Target, a DUF3221 domain-containing protein from Halobacillus (possibly one domain of it): MLTLCLITGCTNAGPIKSFEGYFHTVEASNTLRIDCSSAVQENDPYDTDIGYMCKVEVTENTIIETEDGKKLNVNDLAELDVEKTNTPKGVKVDLAEEQDINTSSSSREGLKASKIVISN

Starting nanobody (VHH): QVQLQESGGGLVQAGGSLRLSCAASGSIFKFFFTGWYRQAPGKEREFVAGISWIGRTRYADSVKGRFTISRDNAKNTVYLQMNSLKPEDTAVYYCAVLGPRVGRRSSKRVSDMDYWGQGTQVTVSS

Predicted starting complex, target first:
């Protein structure tokens, strides 16, 4: 896919509808910690070189499934937490609406998922 | 409470090698990032090398090509292989970890790290 960095310099990308990352853990209140480092496009002079975590809320409308289409719930995801499996799992998150993940730490919190697909 | 224990330091001649170990009291995967830092007498603590929870590595320019960070997930241990050591590598080496919290983080910012080990001395004689 073509990624544009305009002639005058790179700017933060706008709101997105989906992103890929790595599932880390389930927090209380059905919130997922997902490493979104590969998806964040932040023009940050401080060089955030360690990466980014996103907090993604699972709502009653959120579909969770494996790549093979097996339906899961949040408790199933909790069994895939990295502390239990020792294996980072890839994940694709479809957001309920376009949301900004690029501007700040607060923009990476409170993301709401319409669908989550986790790798086998 | 996380506990980190460094080991493997010592005295070595210039051009020699050492391997440092950082053993964690729990799963190393619960951390977002694990790093090695060093502090020479009279100097500020500085970043040396780090590895993210998914395995991405990063090195300070002064050690690239000489040092290699790795981990053993079964032992909850992160290693720093130090080759081609120079007298300027003399320092106390610290292991540090960062939990998986939202926010801007830099390996160069010592204050961003959540937990520290007690350090192991490395001395490189000329």
């Amino acid at each position: 896919m073509l990624t544009l960095c305009l002639i005058t310099g790179c700017t933060n990308a706008g709101p997105i509808k989906s992103f890929e990352g790595y599932f880390h853990t389930v927090e209380a209140s059905n919130t997922l910690r997902i490493d979104c480092s590969s998806a964040v496009q932040e023009n940050d002079p401080y060089d955030t070189d360690i990466g980014y975590m996103c907090k993604v809320e699972v709502t009653e409308n959120t579909i969770i499934e494996t790549e093979d289409g097996k339906k899961l719930n949040v408790n199933d995801l909790a069994e895939l937490d990295v502390e239990k499996t020792n294996t980072p799992k890839g994940v694709k998150v479809d957001l309920a609406e376009e949301q900004d993940i690029n501007t700040s730490s607060s923009s990476r919190e409170g993301l709401k998922a319409s669908k989550i697909v986790i790798s086998n | 409470q996380v506990q980190l224990q460094e080991s493997g330091g010592g005295l070595v001649q210039a051009g020699g090698s050492l391997r440092l170990s950082c053993a964690a009291s729990g799963s190393i995967f619960k951390f977002f990032f694990t790093g090695w830092y060093r502090q020479a007498p009279g100097k500020e603590r500085e970043f040396v090398a780090g590895i993210s929870w998914i395995g991405r590595t990063r090195y300070a320019d002064s050690v690239k090509g000489r040092f290699t960070i790795s981990r053993d997930n079964a032992k909850n241990t992160v290693y720093l292989q130090m080759n081609s050591l120079k007298p300027e590598d003399t320092a106390v080496y610290y292991c540090a970890v960062l939990g998986p919290r939202v926010g801007r983080r830099s390996s160069k910012r010592v204050s961003d790290m959540d937990y520290w080990g007690q350090g192991t001395q490395v001395t490189v004689s000329s």

The site spanned the target's strand residues Tyr22, His24, Arg33, Asp35 and Ile50 to Lys55, the acidic loop from Glu42 to Asp49, and a patch around Val82 and Pro88. The binder's CDR1 and CDR2 lay mainly against the strands and that patch, while CDR3 ran along the strands to the acidic loop. Numbering is sequential along each chain, not an antibody scheme. All structures, and all calls on whether binding rose, fell or held, were computed rather than measured.

The first design combined S27F and I54V, and it was predicted to bind far more weakly than the starting nanobody. Binder Ser27 had only grazed target Glu83 and Asn86, while Ile54 had rested on target Tyr22 and Pro88. The variant gave no reliable pose, so either added bulk at 27 or a trimmed hydrophobic contact at 54 could have been responsible.

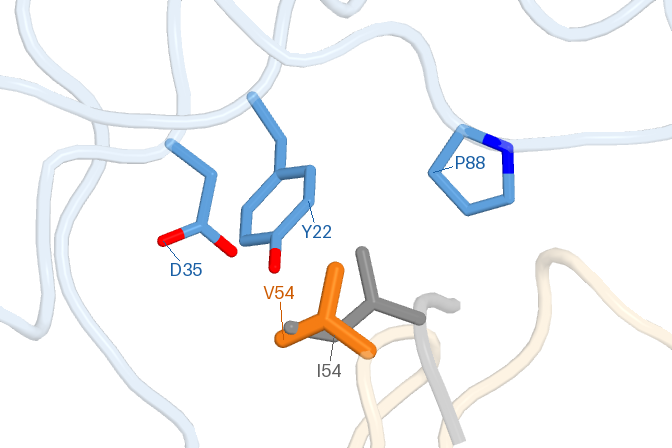
I54V near target Tyr22, Asp35 and Pro88, with the old side chain gray, the new one orange and target residues blue. The close-ups each come from a single predicted structure, whose polar contacts are dashed; the discussion ignores those that don't recur across predictions.

Predicted affinity after F33L was reduced. Leucine still lay against target Ile50, as phenylalanine had, but binder Phe29 lost its backbone hydrogen bond to target His24 and its contact with Pro88, and binder Val102 left target Met53. The aromatic ring may have helped hold the neighbouring loops in place.

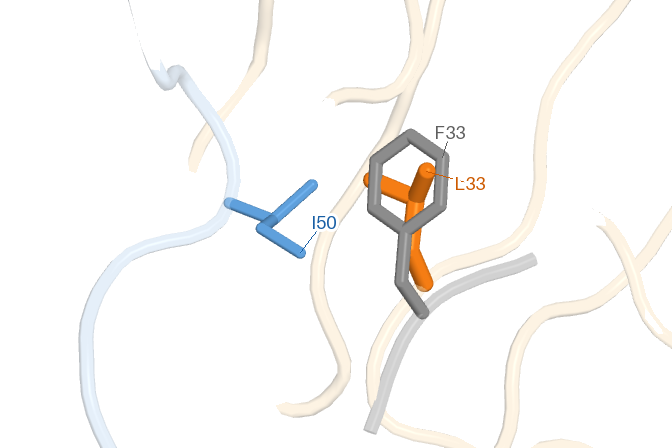
F33L beside target Ile50.

Next came F33A with G103F, and the result was modelled as a much looser binder than the running best. Binder Phe33 had covered target Ile50, and Gly103 had just brushed target Ser105. No dependable pose emerged. Removing a ring from one position and putting one in place of a flexible glycine were both plausible causes.

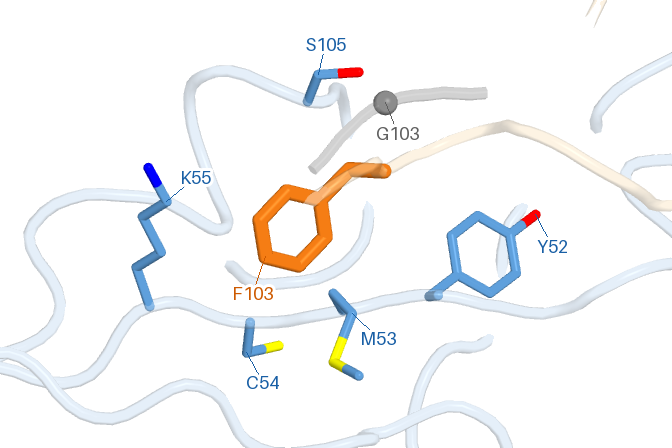
G103F laid onto the earlier design's pose, with target Tyr52 to Lys55 and Ser105.

After L98F, the expected affinity was about the same. Both side chains leaned on target Ile50, so the larger ring apparently fitted without adding anything useful. The starting sequence remained the running best.

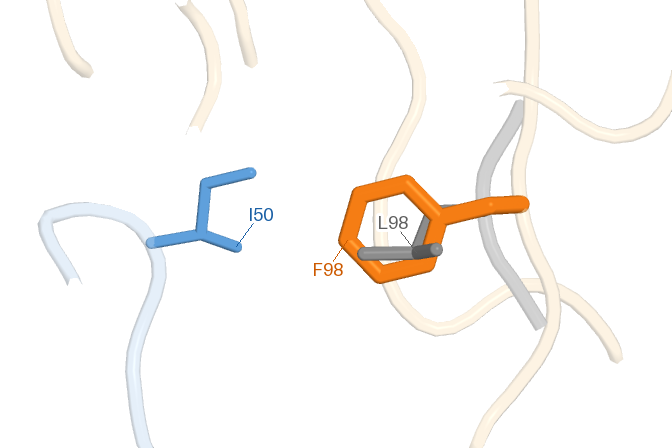
L98F beside target Ile50.

With R101T and K108Y together, the variant was predicted to bind far more tightly. Binder residue 101 skimmed target Met53 both before and after. Binder Lys108 had hardly reached target Asp47, whereas tyrosine hydrogen-bonded to the Asp47 backbone, made a backbone-to-backbone bond with Thr48 and lay against Thr48 and Ile50. Elsewhere, binder Gly103 paired with the backbone of target Met53, and binder Pro100 gained Met53 while giving up His24 and its hydrogen bond to Arg33.

An aromatic side chain with a polar tip plausibly suited a spot offering both a hydrophobic surface and exposed backbone, though neither replacement was tested alone. Both were carried forward.

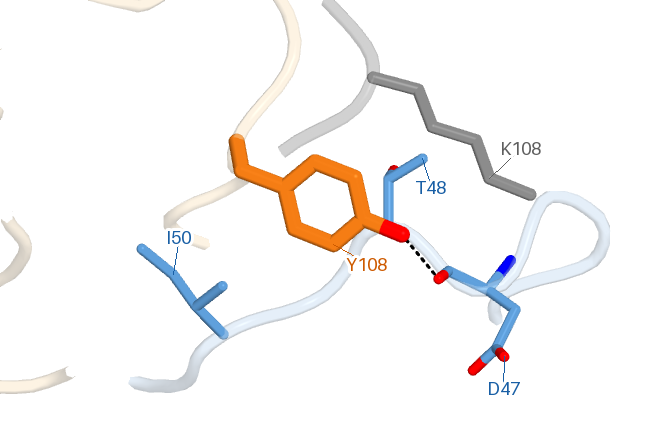
K108Y with target Asp47, Thr48 and Ile50, the old binder laid onto the new pose.

On that background, computed affinity after R58N improved. Binder Arg58 had formed a salt bridge with target Asp47 and hydrogen bonds to the backbone of Asp47 and Asp49, yet asparagine made no lasting contact. Meanwhile, binder Pro100 recovered target His24 and its backbone bond to Arg33, and binder Val102 gained target Cys54. Releasing the arginine may have let CDR3 settle better on the strands, and an exposed salt bridge often gains little over contact with water. R58N joined the running best.

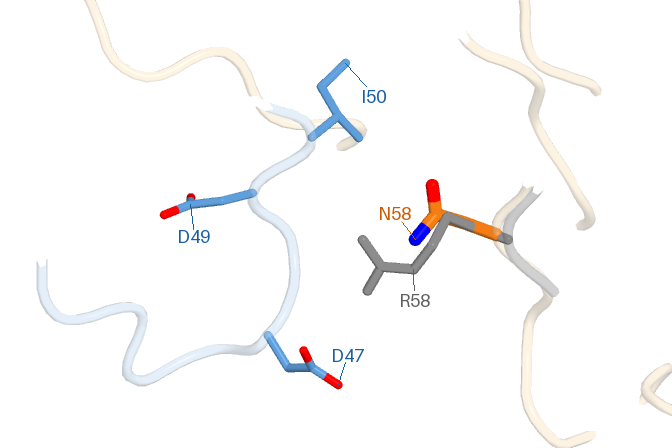
R58N near target Asp47, Asp49 and Ile50.

L98I paired with G103R gave what was predicted to be a much looser binder. Position 98 made only slight contact with target Ile50 either way. Binder Gly103 had hydrogen-bonded through its backbone to target Met53 and Arg108, but arginine merely grazed target Arg33, and binder Pro100 and Val102 both lost Met53. The close backbone approach probably left little room for a side chain, although L98I could have contributed.

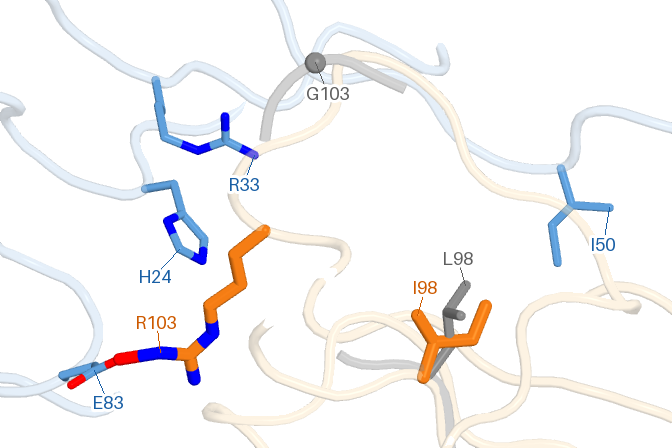
G103R and L98I with target His24, Arg33, Ile50 and Glu83, the old binder laid onto the new pose.

After R56H, modelled affinity was essentially the same. Binder Arg56 had formed a salt bridge with target Asp35, and histidine held no steady contact, which suggested that this charge pair was worth little. Arginine stayed.

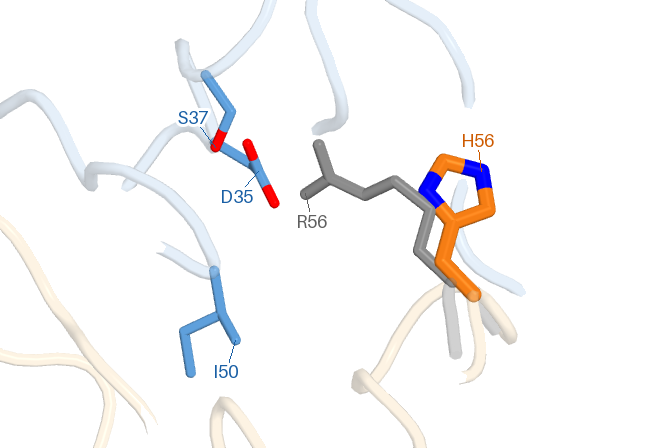
R56H near target Asp35, Ser37 and Ile50.

The F32T and S106Y variant was predicted to bind more weakly than the running best. Binder Phe32 had lain across target Ile50, Gly51, Tyr52 and Met53, while threonine scarcely reached Met53. Tyr106 kept serine's backbone bonds to target Ile50 and Gly51 and covered the very stretch Phe32 had vacated. Binder Arg109 gained target Tyr46, but binder Pro100 lost Met53. A ring supplied from CDR3 seemed an incomplete substitute for the one in CDR1.

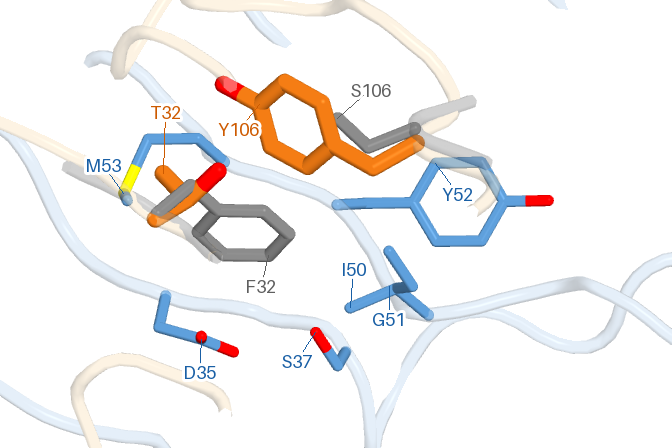
S106Y and F32T with target Asp35, Ser37 and Ile50 to Met53.

Expected affinity after P100K and Y108S was sharply reduced. Binder Pro100 had nestled against target His24, Arg33 and Met53, with a backbone bond to Arg33, which lysine barely reached. Ser108 kept none of tyrosine's hold on target Asp47, Thr48 and Ile50. Binder Val102 also lost target Arg33, Cys54 and Lys55, and new hydrogen bonds from binder Ser107 to target Asp49 did not compensate. CDR3 appeared to have lost separate anchors at once, so the cost could not be apportioned.

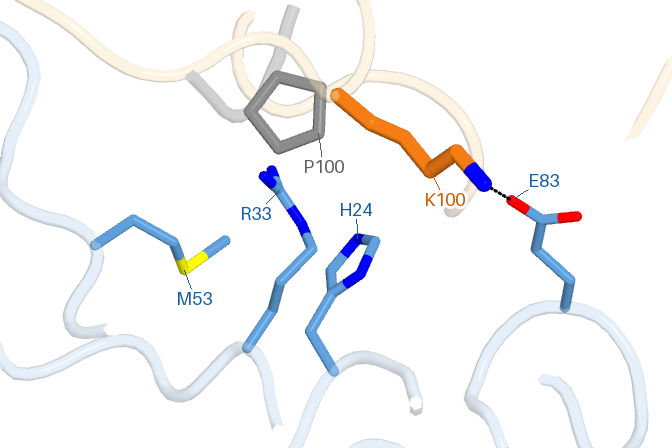
P100K near target His24, Arg33, Met53 and Glu83.

S106P alone produced a far looser binder in the prediction. Binder Ser106 had paired its backbone with target Ile50 and Gly51, and proline touched both without those hydrogen bonds. Binder Pro100 also lost target Met53, and Val102 lost target Arg33 and Cys54. Proline has no amide hydrogen and restricts the backbone, which likely broke the pairing and unseated the loop.

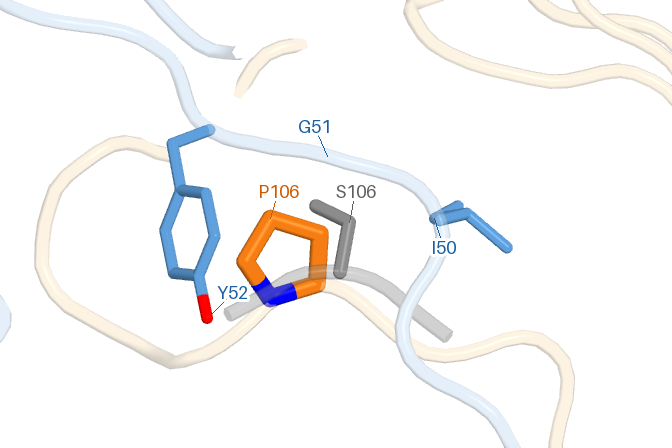
S106P beside target Ile50, Gly51 and Tyr52.

After F29L and V102T, predicted affinity was higher. Binder Leu29 preserved phenylalanine's backbone bond to target His24 and its contacts with Val82, Asn86 and Pro88, so a ring was apparently unnecessary there. Thr102 kept valine's contacts with target Arg33, Met53, Cys54, Lys55 and Glu109, and added a hydrogen bond to Glu109. Binder Lys30 and framework Asn73 gained backbone bonds to target His24 and Asn86, respectively, and binder Arg105 picked up target Glu42.

Threonine offers valine's shape plus a hydroxyl, a sensible match for a partly charged surface, but the gain belonged to the pair. Both entered the running best.

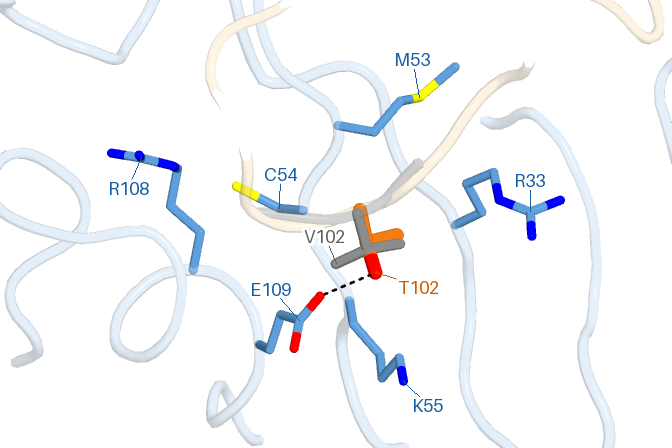
V102T among target Arg33, Met53, Cys54, Lys55, Arg108 and Glu109.

Against that new running best, F33L with S106T was computed to bind more weakly. Leu33 retained the contact with target Ile50. Thr106 kept the backbone pairing with target Ile50 and Gly51, trading serine's packing on Ile50 for a further bond to the Gly51 backbone. Binder Arg105 gained a hydrogen bond to target Tyr52 but left Tyr46, and binder Arg109 left target Thr48. F33L had already been unfavourable alone, so threonine was not necessarily at fault.

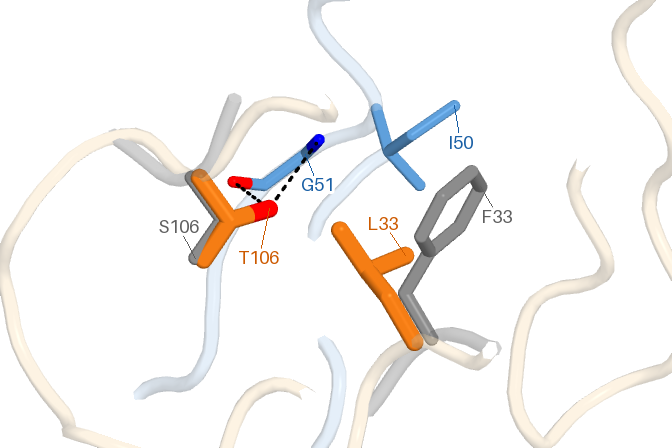
S106T and F33L near target Ile50 and Gly51.

Predicted affinity after I54R with S106T was greatly reduced. Binder Ile54 had sat on target Tyr22 and Pro88, whereas arginine only brushed target Ser37 and Pro45. This time Thr106 lost steady contact, backbone pairing included, and binder Asn73 lost its bond to target Asn86. Since threonine had kept that pairing in the previous design, a long charged residue on a hydrophobic patch was the likelier culprit.

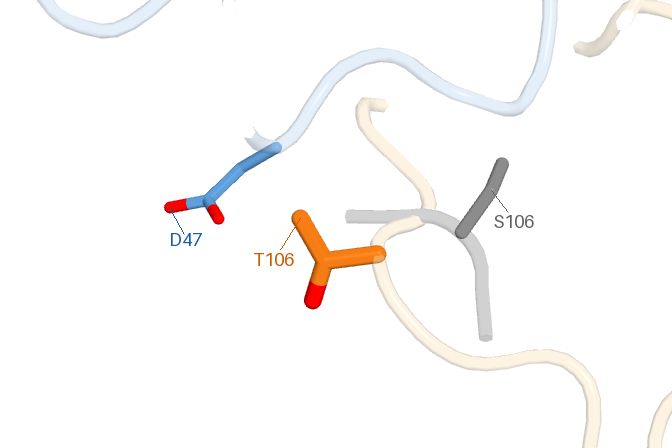
S106T with target Asp47, the old binder laid onto the new pose.

With R56P, the design was modelled as about as tight a binder as the running best. Binder Arg56 by then only skimmed target Asp35, Ser37 and Ser38, and proline made no stable contact, while binder Ser106 stopped packing against target Ile50. As with histidine, position 56 seemed to matter little, and arginine was retained.

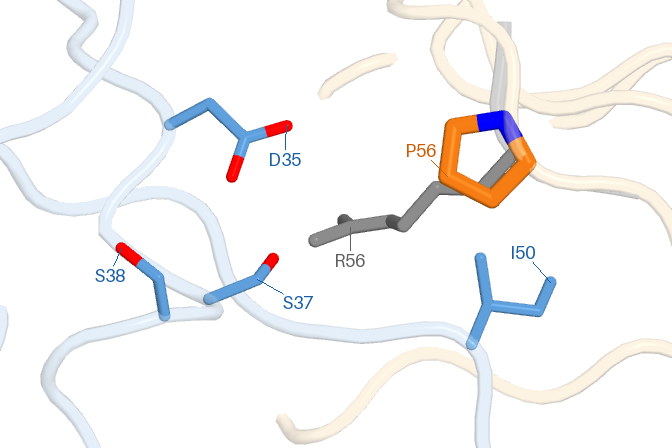
R56P near target Asp35, Ser37, Ser38 and Ile50.

After S27T and K30S, expected affinity was far lower. Thr27 lost serine's faint contact with target Glu83 and Asn86. Binder Lys30 had lain against Glu83 and bonded through its backbone to target His24, while Ser30 just grazed Val82. The pose shifted, and binder Leu29 lost His24, Val82 and Asn86, despite new contacts from binder Phe31, Thr101 and Thr102. Lysine's reach toward the acidic Glu83 may have helped position CDR1, though S27T could not be excluded.

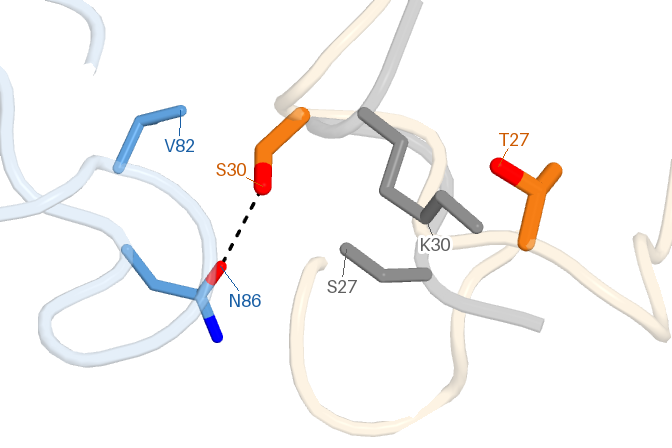
K30S and S27T with target Val82 and Asn86, the old binder laid onto the new pose.

The best design overall carried F29L, R58N, R101T, V102T and K108Y. It had a confidently modelled interface and was predicted to bind far more tightly than the start.

Final sequence: QVQLQESGGGLVQAGGSLRLSCAASGSILKFFFTGWYRQAPGKEREFVAGISWIGRTNYADSVKGRFTISRDNAKNTVYLQMNSLKPEDTAVYYCAVLGPTTGRRSSYRVSDMDYWGQGTQVTVSS

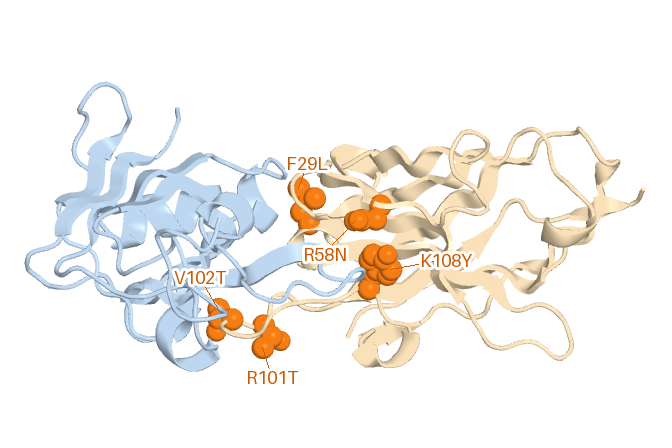
The whole final complex, with the target pale blue, the binder pale orange and side chains that differ from the start as orange spheres.

The predictions favoured a CDR3 whose backbone paired with the target from Thr48 to Met53. That meant glycine at binder position 103 and serine at 106, supported by Pro100 against target His24 and Arg33, a small branched residue such as threonine at 102 near target Glu109, and tyrosine at 108 over target Thr48 and Ile50. Binder Arg105 faced the acidic loop, although it was never varied.

In CDR1 and CDR2, they favoured aromatic rings at 32 and 33 over the target's Ile50 region, hydrophobic residues at 29 and 54 around target Pro88, and lysine at 30 beside target Glu83. The untested Trp53 lay between them, hydrogen-bonded to target Asp35. Salt bridges from binder positions 56 and 58 appeared dispensable, and 58 did better with asparagine. The clearest things to avoid were proline at 106 and leucine at 33. Bulk at 103 and changes at 27, 30, 32, 54 or 100 also looked risky, though that evidence came only from paired replacements.